The target is the EIIA 2 component of a phosphoenolpyruvate-dependent sugar PTS family porter from Coriobacteriales.

Target sequence: MNAMAEVLKRENVQIVDACQDWKDAVHVAVQPLVDQGYVTAGYIDGIISNAEEYGPYFVIAPELALLHARPEQGVIRRQLAVSVVRAGIVFKEGAQPVHLLVTLAATDPDGHIEAMRTLATMFSDPASIRAIIDAKTPDEIYELFTRDI

Starting nanobody, numbered sequentially along the chain: QVQLVESGGGVVQPGRSLRLSCAASGSISIKFAMGWYRQAPGKQRELVASIAVDGGKTNYADSVKGRFTISRDNSKNTMYLQMNSLKPEDTAVYYCYALALAIDEDGWGVLGLYWGQGTQVTVSS

A model of the two together, with the target as the first chain:
């Protein structure tokens, strides 16, 4: 069991068929955390605004976006969410579709760094990303995120 | 910011070896993974090899498995790609990359991919 088990809840893992565009994908991926009071709606706006200003900075590997912004942009409590979008999302014209969206809400720099370290280690192996994207159920995705690496 | 400088490219005959180096510099960053992409003329950039900073887990493209070895020298902040049994199909510009967090004084920053400028490898007789 890795550090993800302390911040990722089973109910914050979802599989959806498609989103309308990348902004809708950000809304879909982050909304569970808004509904549960981990982030404000402004956190969604902050992620979108950052991407519009700097480009889709949160696409950190093929198939993977790590949706995050600074805590003053709307983080209330520490949490993760995971969304797999079956149809894929194109964040930049001409780029490959992204199927895995991980949302990170962090309240402190040390926790922010450790969460990113754990995720980067997990996703250094493309087979790990593929296994999550190909998973049949949200519970299977949860187990893949929380197993020991 | 994170800066990456590749070296070790050149022209070699088929069957020979080269060792690429990638030196990382930059005053405030945490690196999570590093690796190599290559781009042959008229082709898309493709992943060659990667290594996780924590744990050292490596990955290789099928076309280079058994011939190429990625490694890191922890003491020198340098990554290497040992390329053995080179083939003409390995001819490409090789780019070092790092997945890194550029940290400001608050401990926050932007996670992103950082790239070197590339080093040419040419395998021909």
């Amino acid at each position: 069991m890795n550090a993800m088990a302390e911040v990722l809840k089973r109910e914050n893992v979802q599989i959806v068929d498609a989103c309308q565009d990348w902004k809708d994908a950000v809304h879909v991926a982050v909304q569970p955390l808004v509904d549960q009071g981990y982030v404000t709606a402004g956190y969604i706006d902050g992620i979108i605004s950052n991407a519009e200003e700097y480009g889709p900075y949160f696409v950190i590997a093929p198939e993977l976006a790590l949706l995050h912004a600074r805590p003053e942009q709307g983080v209330i409590r520490r949490q993760l969410a995971v969304s797999v979008v079956r149809a894929g999302i194109v964040f930049k014209e001409g780029a490959q579709p992204v199927h895995l969206l991980v949302t990170l809400a962090a309240t402190d720099p040390d926790g922010h760094i450790e969460a990113m370290r754990t995720l980067a280690t997990m996703f250094s192996d493309p087979a790990s990303i593929r296994a999550i994207i190909d998973a049949k159920t949200p519970d299977e995705i949860y187990e893949l995120f929380t197993r020991d690496i | 910011q994170v800066q990456l400088v590749e070296s070790g490219g050149g022209v070699v005959q088929p069957g020979r070896s080269l060792r690429l180096s990638c030196a990382a510099s930059g005053s405030i960053s945490i690196k999570f993974a590093m690796g190599w992409y290559r781009q042959a003329p008229g082709k898309q950039r493709e992943l060659v090899a990667s290594i996780a900073v924590d744990g050292g887990k490596t990955n290789y493209a099928d076309s280079v498995k058994g011939r190429f070895t990625i490694s890191r020298d922890n003491s020198k902040n340098t990554m290497y790609l040992q390329m053995n049994s080179l083939k003409p199909e390995d001819t490409a510009v090789y780019y070092c990359y790092a997945l890194a967090l550029a940290i400001d004084e608050d401990g926050w920053g932007v996670l992103g991919l950082y790239w070197g400028q590339g080093t040419q490898v040419t395998v021909s007789s």

All structures and binding changes here are computed predictions, not observations.

Binder Asp54, in CDR2, rests against target Arg117. How does changing Asp54 to Leu affect binding? It probably matches the starting design, which remains the baseline. Leu54 finds no lasting contact, while binder Asn59 gains a hydrogen bond to target Asp125. The acid at position 54 seems dispensable.

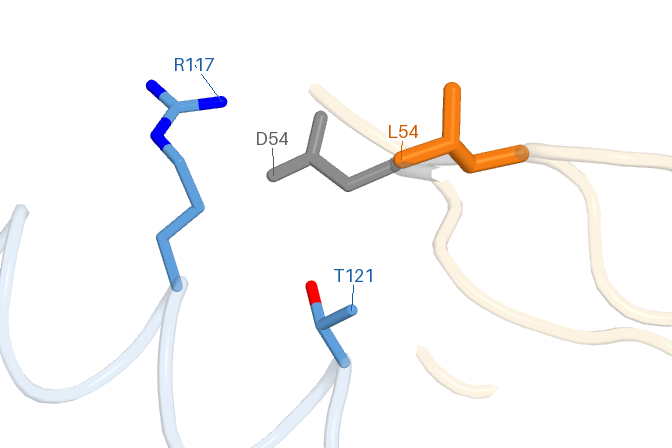
Asp54 to Leu beside target Arg117 and Thr121, with the old side chain gray, the new one orange and target residues blue. The close-ups each come from a single predicted structure, whose polar contacts are dashed; the text counts only contacts that most of the models share.

Binder Ala33 grazes target Ser124, while Asn59 hydrogen-bonds to that residue's backbone and meets target Asp125. Are Ala33 to Val and Asn59 to Ser worth pursuing together? Yes, predicted binding improves, and both enter the baseline. Val33 sits against target Ala120 and Ser124, and binder Phe32 reaches target Ile113. Ser59 keeps only target Asp125, which loses its salt bridge to binder Lys57. Added nonpolar contact may outweigh the polar losses.

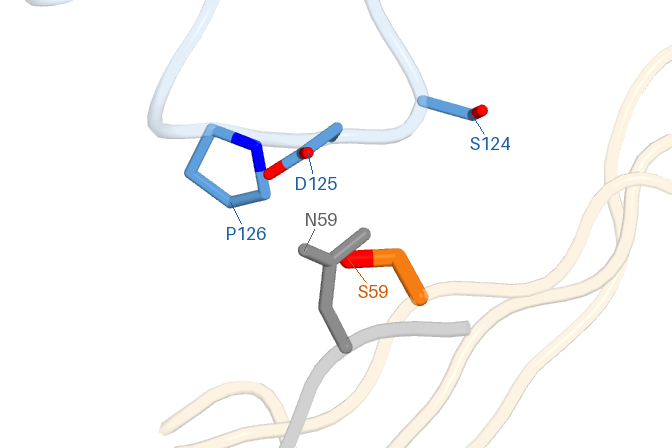
Asn59 to Ser beside target Ser124, Asp125 and Pro126.

Binder Ile30 touches target Ile113, and Ser59 touches target Asp125. Do Ile30 to Asn and Ser59 to Gly make a weaker or stronger partner? Much stronger, the prediction says, and this becomes the baseline. Asn30 has no stable contact, and Gly59 only brushes target Pro126. Elsewhere, binder Arg45 gains a backbone hydrogen bond to target Gln96, Ser50 meets target Ser124, and Ile103 replaces Phe32 against target Ile113. These scattered changes suggest that the binder settles differently.

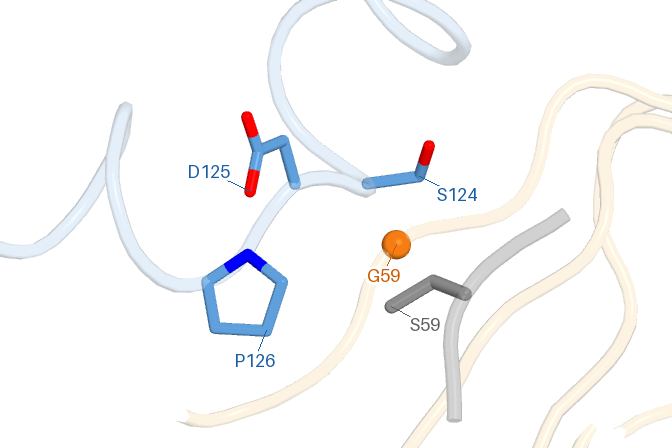
Ser59 to Gly beside target Ser124, Asp125 and Pro126.

Binder Gly112, in CDR3, has no regular partner. Does Gly112 to Tyr push affinity up or down? Up, as modelled, so the baseline takes it. The ring only skims target Tyr57, but binder Val110 now meets target His68. Replacing a flexible glycine may help by steadying the loop.

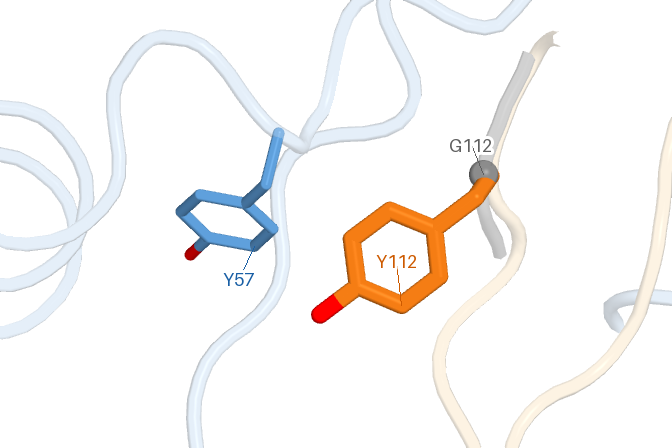
Gly112 to Tyr beside target Tyr57.

In this baseline, Val33 contacts target Ala120 and Ser124, Asp54 forms a salt bridge with target Arg117, Ile103 meets target Ile113, and Gly107 grazes target Pro109 and Ile113. How does a trial combining Val33 to Pro, Asp54 to Trp, Ile103 to Asn and Gly107 to Asp fare? It probably falls far short of the baseline. No reliable bound arrangement emerges. Proline could distort CDR1, but no single substitution can be blamed.

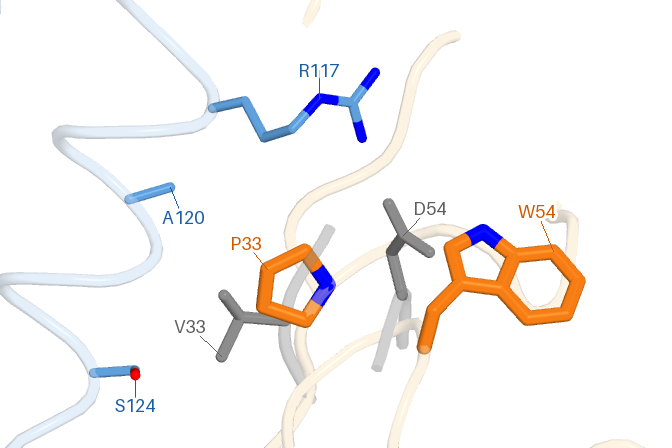
Val33 to Pro and Asp54 to Trp, overlaid on the baseline pose near target Arg117, Ala120 and Ser124.

Binder Ser50 hydrogen-bonds to the backbone of target Ser124, and Leu111 lies against target Ile60 and Met116. Is Ser50 to Asp with Leu111 to Asn worth keeping? No, it is predicted to bind far worse. The binder cannot be placed with confidence. Burying a charge near the target backbone and an amide in a greasy patch could both be costly.

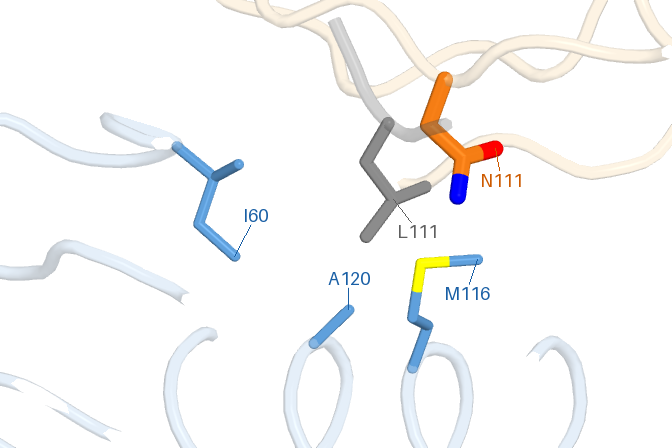
Leu111 to Asn, overlaid on the baseline pose near target Ile60, Met116 and Ala120.

Binder Trp108 nestles among target Arg70, Pro71, Ala106, Asp108, Pro109 and His112, hydrogen-bonding to the histidine. Does Trp108 to Gly give a weaker or stronger partner? Far weaker, by prediction, and the baseline stands. The complex has no dependable geometry. This lone substitution suggests that the broad indole ring anchors the interface.

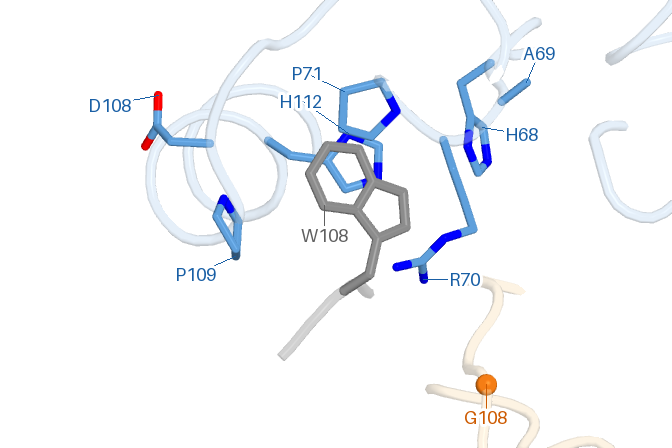
Trp108 to Gly, overlaid on the baseline pose near target Arg70, Pro71, Pro109 and His112.

Binder Gly59 lightly brushes target Ser124 and Pro126. Does returning Gly59 to Ser move affinity up or down? In neither direction, as computed, so glycine stays. Serine regains contact with target Asp125 to no evident benefit. This hints that Ile30 to Asn drove the earlier large gain, although the background has since changed.

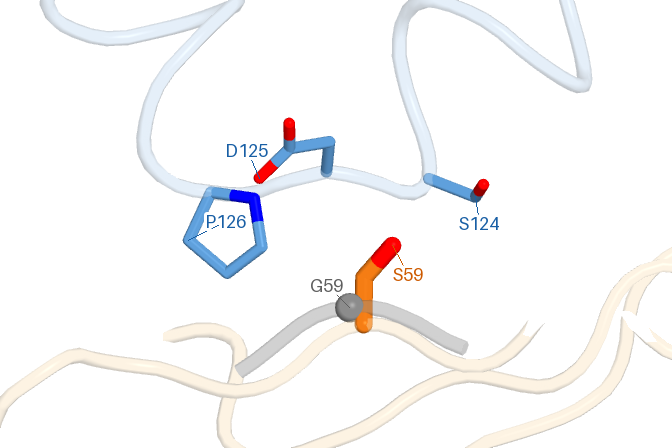
Gly59 to Ser beside target Ser124, Asp125 and Pro126.

Binder Leu99 touches target Ile60 and Ala120, while Leu111 touches target Ile60 and Met116. How do Leu99 to Phe and Leu111 to Ile together compare with the baseline? They probably underperform it by a wide margin. Both positions keep their partners, but binder Trp108 loses target Ala106 and its hydrogen bond to target His112, and Val110 leaves target His68. Extra bulk or altered branching may displace the loop even when hydrophobicity is preserved.

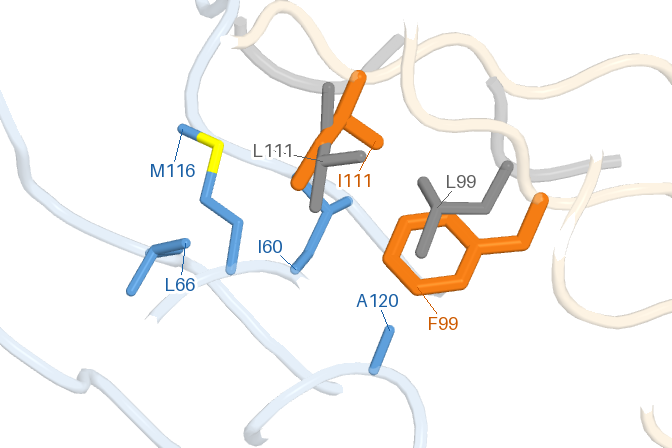
Leu99 to Phe and Leu111 to Ile beside target Ile60, Leu66, Met116 and Ala120.

Binder Trp108 occupies its site between target Arg70 and His112, and the Gly109 backbone hydrogen-bonds to that histidine. Is Trp108 to Gly with Gly109 to Ala worth pursuing? No, expected binding is far worse. The binder's placement is again uncertain. Losing tryptophan was enough for that before, so little can be learned about alanine.

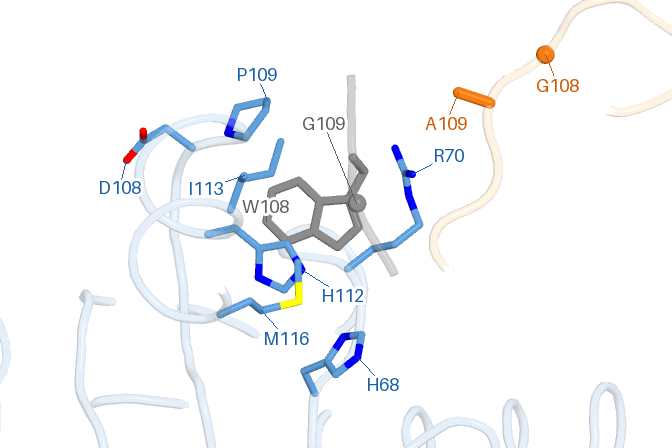
Trp108 to Gly and Gly109 to Ala, overlaid on the baseline pose near target Arg70, Pro109 and His112.

Binder Gly55 lacks a steady partner, Gly59 skims target Ser124 and Pro126, Ile103 meets target Ile113, and Leu113 covers target Ile60 and Ala61. Do Gly55 to Lys, Gly59 to Ser, Ile103 to Val and Leu113 to Met make a weaker or stronger partner? Stronger, as modelled, and all four join the baseline. Met113 extends its reach to target Val59, and binder Tyr97 gains a hydrogen bond to the backbone of target Ile60. Lys55 stays free, Ser59 meets target Asp125, and Val103 only grazes target Ile113. Flexible methionine may suit the nonpolar target loop, though its contribution is not isolated.

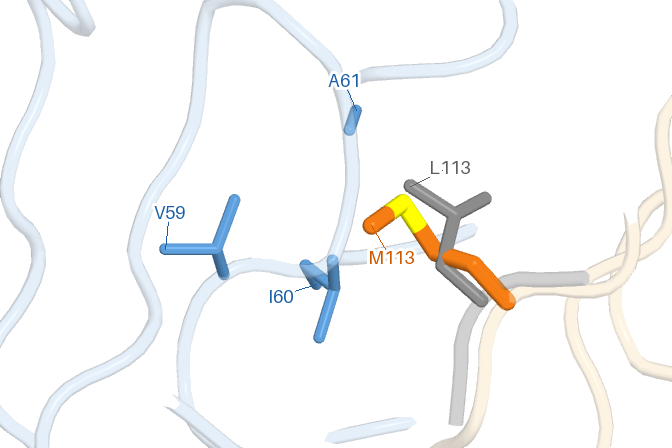
Leu113 to Met beside target Val59, Ile60 and Ala61.

Binder Ala52 contacts target Thr121, Val103 brushes target Ile113, Asp104 forms a salt bridge with target Arg70, and Gly109 bonds to target His112. Which way do Ala52 to Leu, Val103 to Leu, Asp104 to Thr and Gly109 to Leu push affinity? Down, by prediction, so none is kept. Leu52 and Leu109 retain the old contacts, the latter adding target Ile113, while Leu103 disengages. Thr104 trades the salt bridge for contact with target Tyr54, binder Asp106 nears target Glu53, and binder Tyr97 loses its hydrogen bond. Poorer charge pairing is a plausible cause.

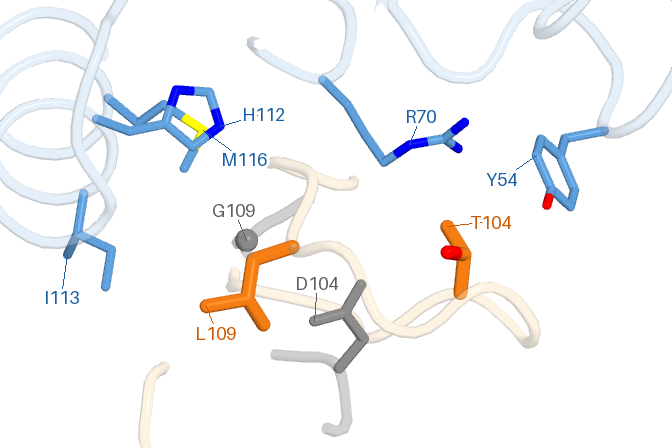
Asp104 to Thr and Gly109 to Leu beside target Tyr54, Arg70, His112 and Ile113.

Binder Leu101 rests on target Ile113, and Leu111 on target Ile60 and Met116. How does Leu101 to Ile with Leu111 to Ile affect binding? It probably underperforms the baseline. Both keep their contacts and Ile101 adds target Arg117, but binder Phe32, Val33 and Asp54 lose target Met116, Ala120 and Arg117, respectively. Branching near the backbone may disturb the fit along this helix.

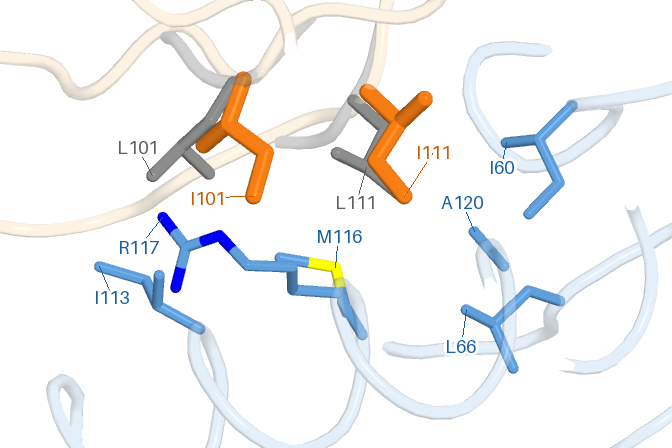
Leu101 to Ile and Leu111 to Ile beside target Ile60, Ile113, Met116 and Arg117.

Binder Asp54 touches target Arg117, Tyr97 and Gly109 hydrogen-bond to target Ile60 and His112, respectively, and Met113 spans target Val59 through Ala61. Are Asp54 to Trp, Tyr97 to Phe, Gly109 to Trp and Met113 to Phe worth adopting? No, computed binding is far worse. Trp54 adds a hydrogen bond to target Thr121, but Phe97 lacks the hydroxyl to hold its partner, and Phe113 misses target Val59. Trp109 meets target Pro109, and neither it nor Trp108 bonds to target His112. The added aromatic bulk apparently cannot repay the lost hydrogen bonds.

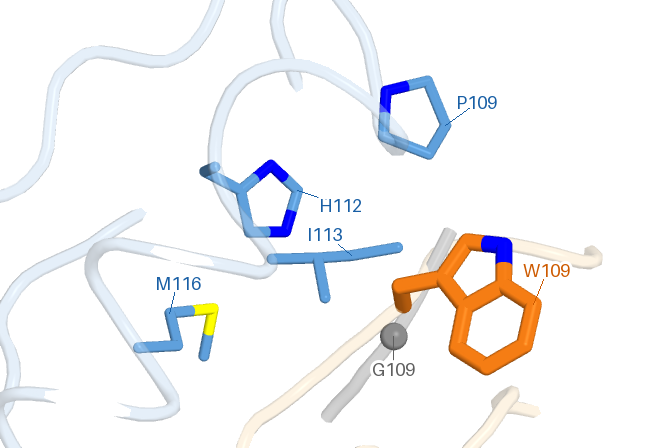
Gly109 to Trp beside target Pro109, His112, Ile113 and Met116.

Binder Gly109 bonds to target His112, and Leu111 lies on target Ile60 and Met116. Do Gly109 to Phe and Leu111 to Asn give a weaker or stronger partner? Much weaker, the prediction suggests. Phe109 presses against target Pro109, His112 and Ile113. Asn111 keeps its neighbours and hydrogen-bonds to target His112, which loses its bonds to binder positions 108 and 109. Crowding beside the tryptophan, a polar group on a nonpolar patch, or both could be responsible.

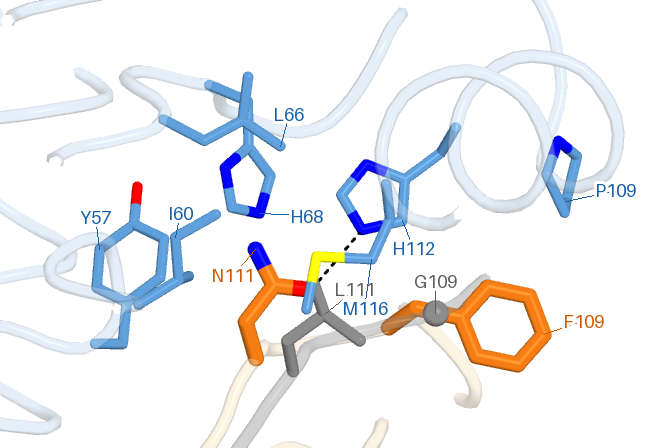
Gly109 to Phe and Leu111 to Asn beside target Ile60, Pro109, His112 and Met116.

The best design carries Ile30 to Asn, Ala33 to Val, Gly55 to Lys, Asn59 to Ser, Ile103 to Val, Gly112 to Tyr and Leu113 to Met. It is predicted to bind far better than the start, with a confidently modelled interface.

Final sequence: QVQLVESGGGVVQPGRSLRLSCAASGSISNKFVMGWYRQAPGKQRELVASIAVDKGKTSYADSVKGRFTISRDNSKNTMYLQMNSLKPEDTAVYYCYALALAVDEDGWGVLYMYWGQGTQVTVSS

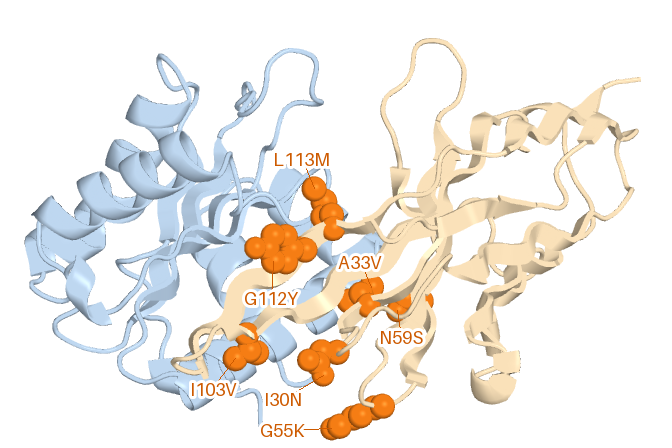
The final complex, with the target pale blue, the binder pale orange and side chains that differ from the start as orange spheres.

The predictions favor a binder built around CDR3, most clearly with tryptophan at position 108, lodged between target Arg70, Pro109 and His112. Evidence from combined substitutions also supports a small Gly109, Leu111 against target Ile60 and Met116, an acidic Asp104 facing target Arg70, and Tyr97, Leu99 and Met113 around target Ile60. Tyrosine is preferred to glycine at binder position 112. Outside CDR3, binder Asn30 and Val33 accompany gains, while position 54 accepts Asp or Leu and position 59 accepts Gly or Ser.

The changes to avoid in the binder are removing Trp108 and, less certainly, enlarging Gly109, putting Ile or Asn at position 111, or giving up the Asp104 charge or Tyr97 hydroxyl. This target appears to reward closely fitted nonpolar side chains that leave the hydrogen bonds to its His112 intact.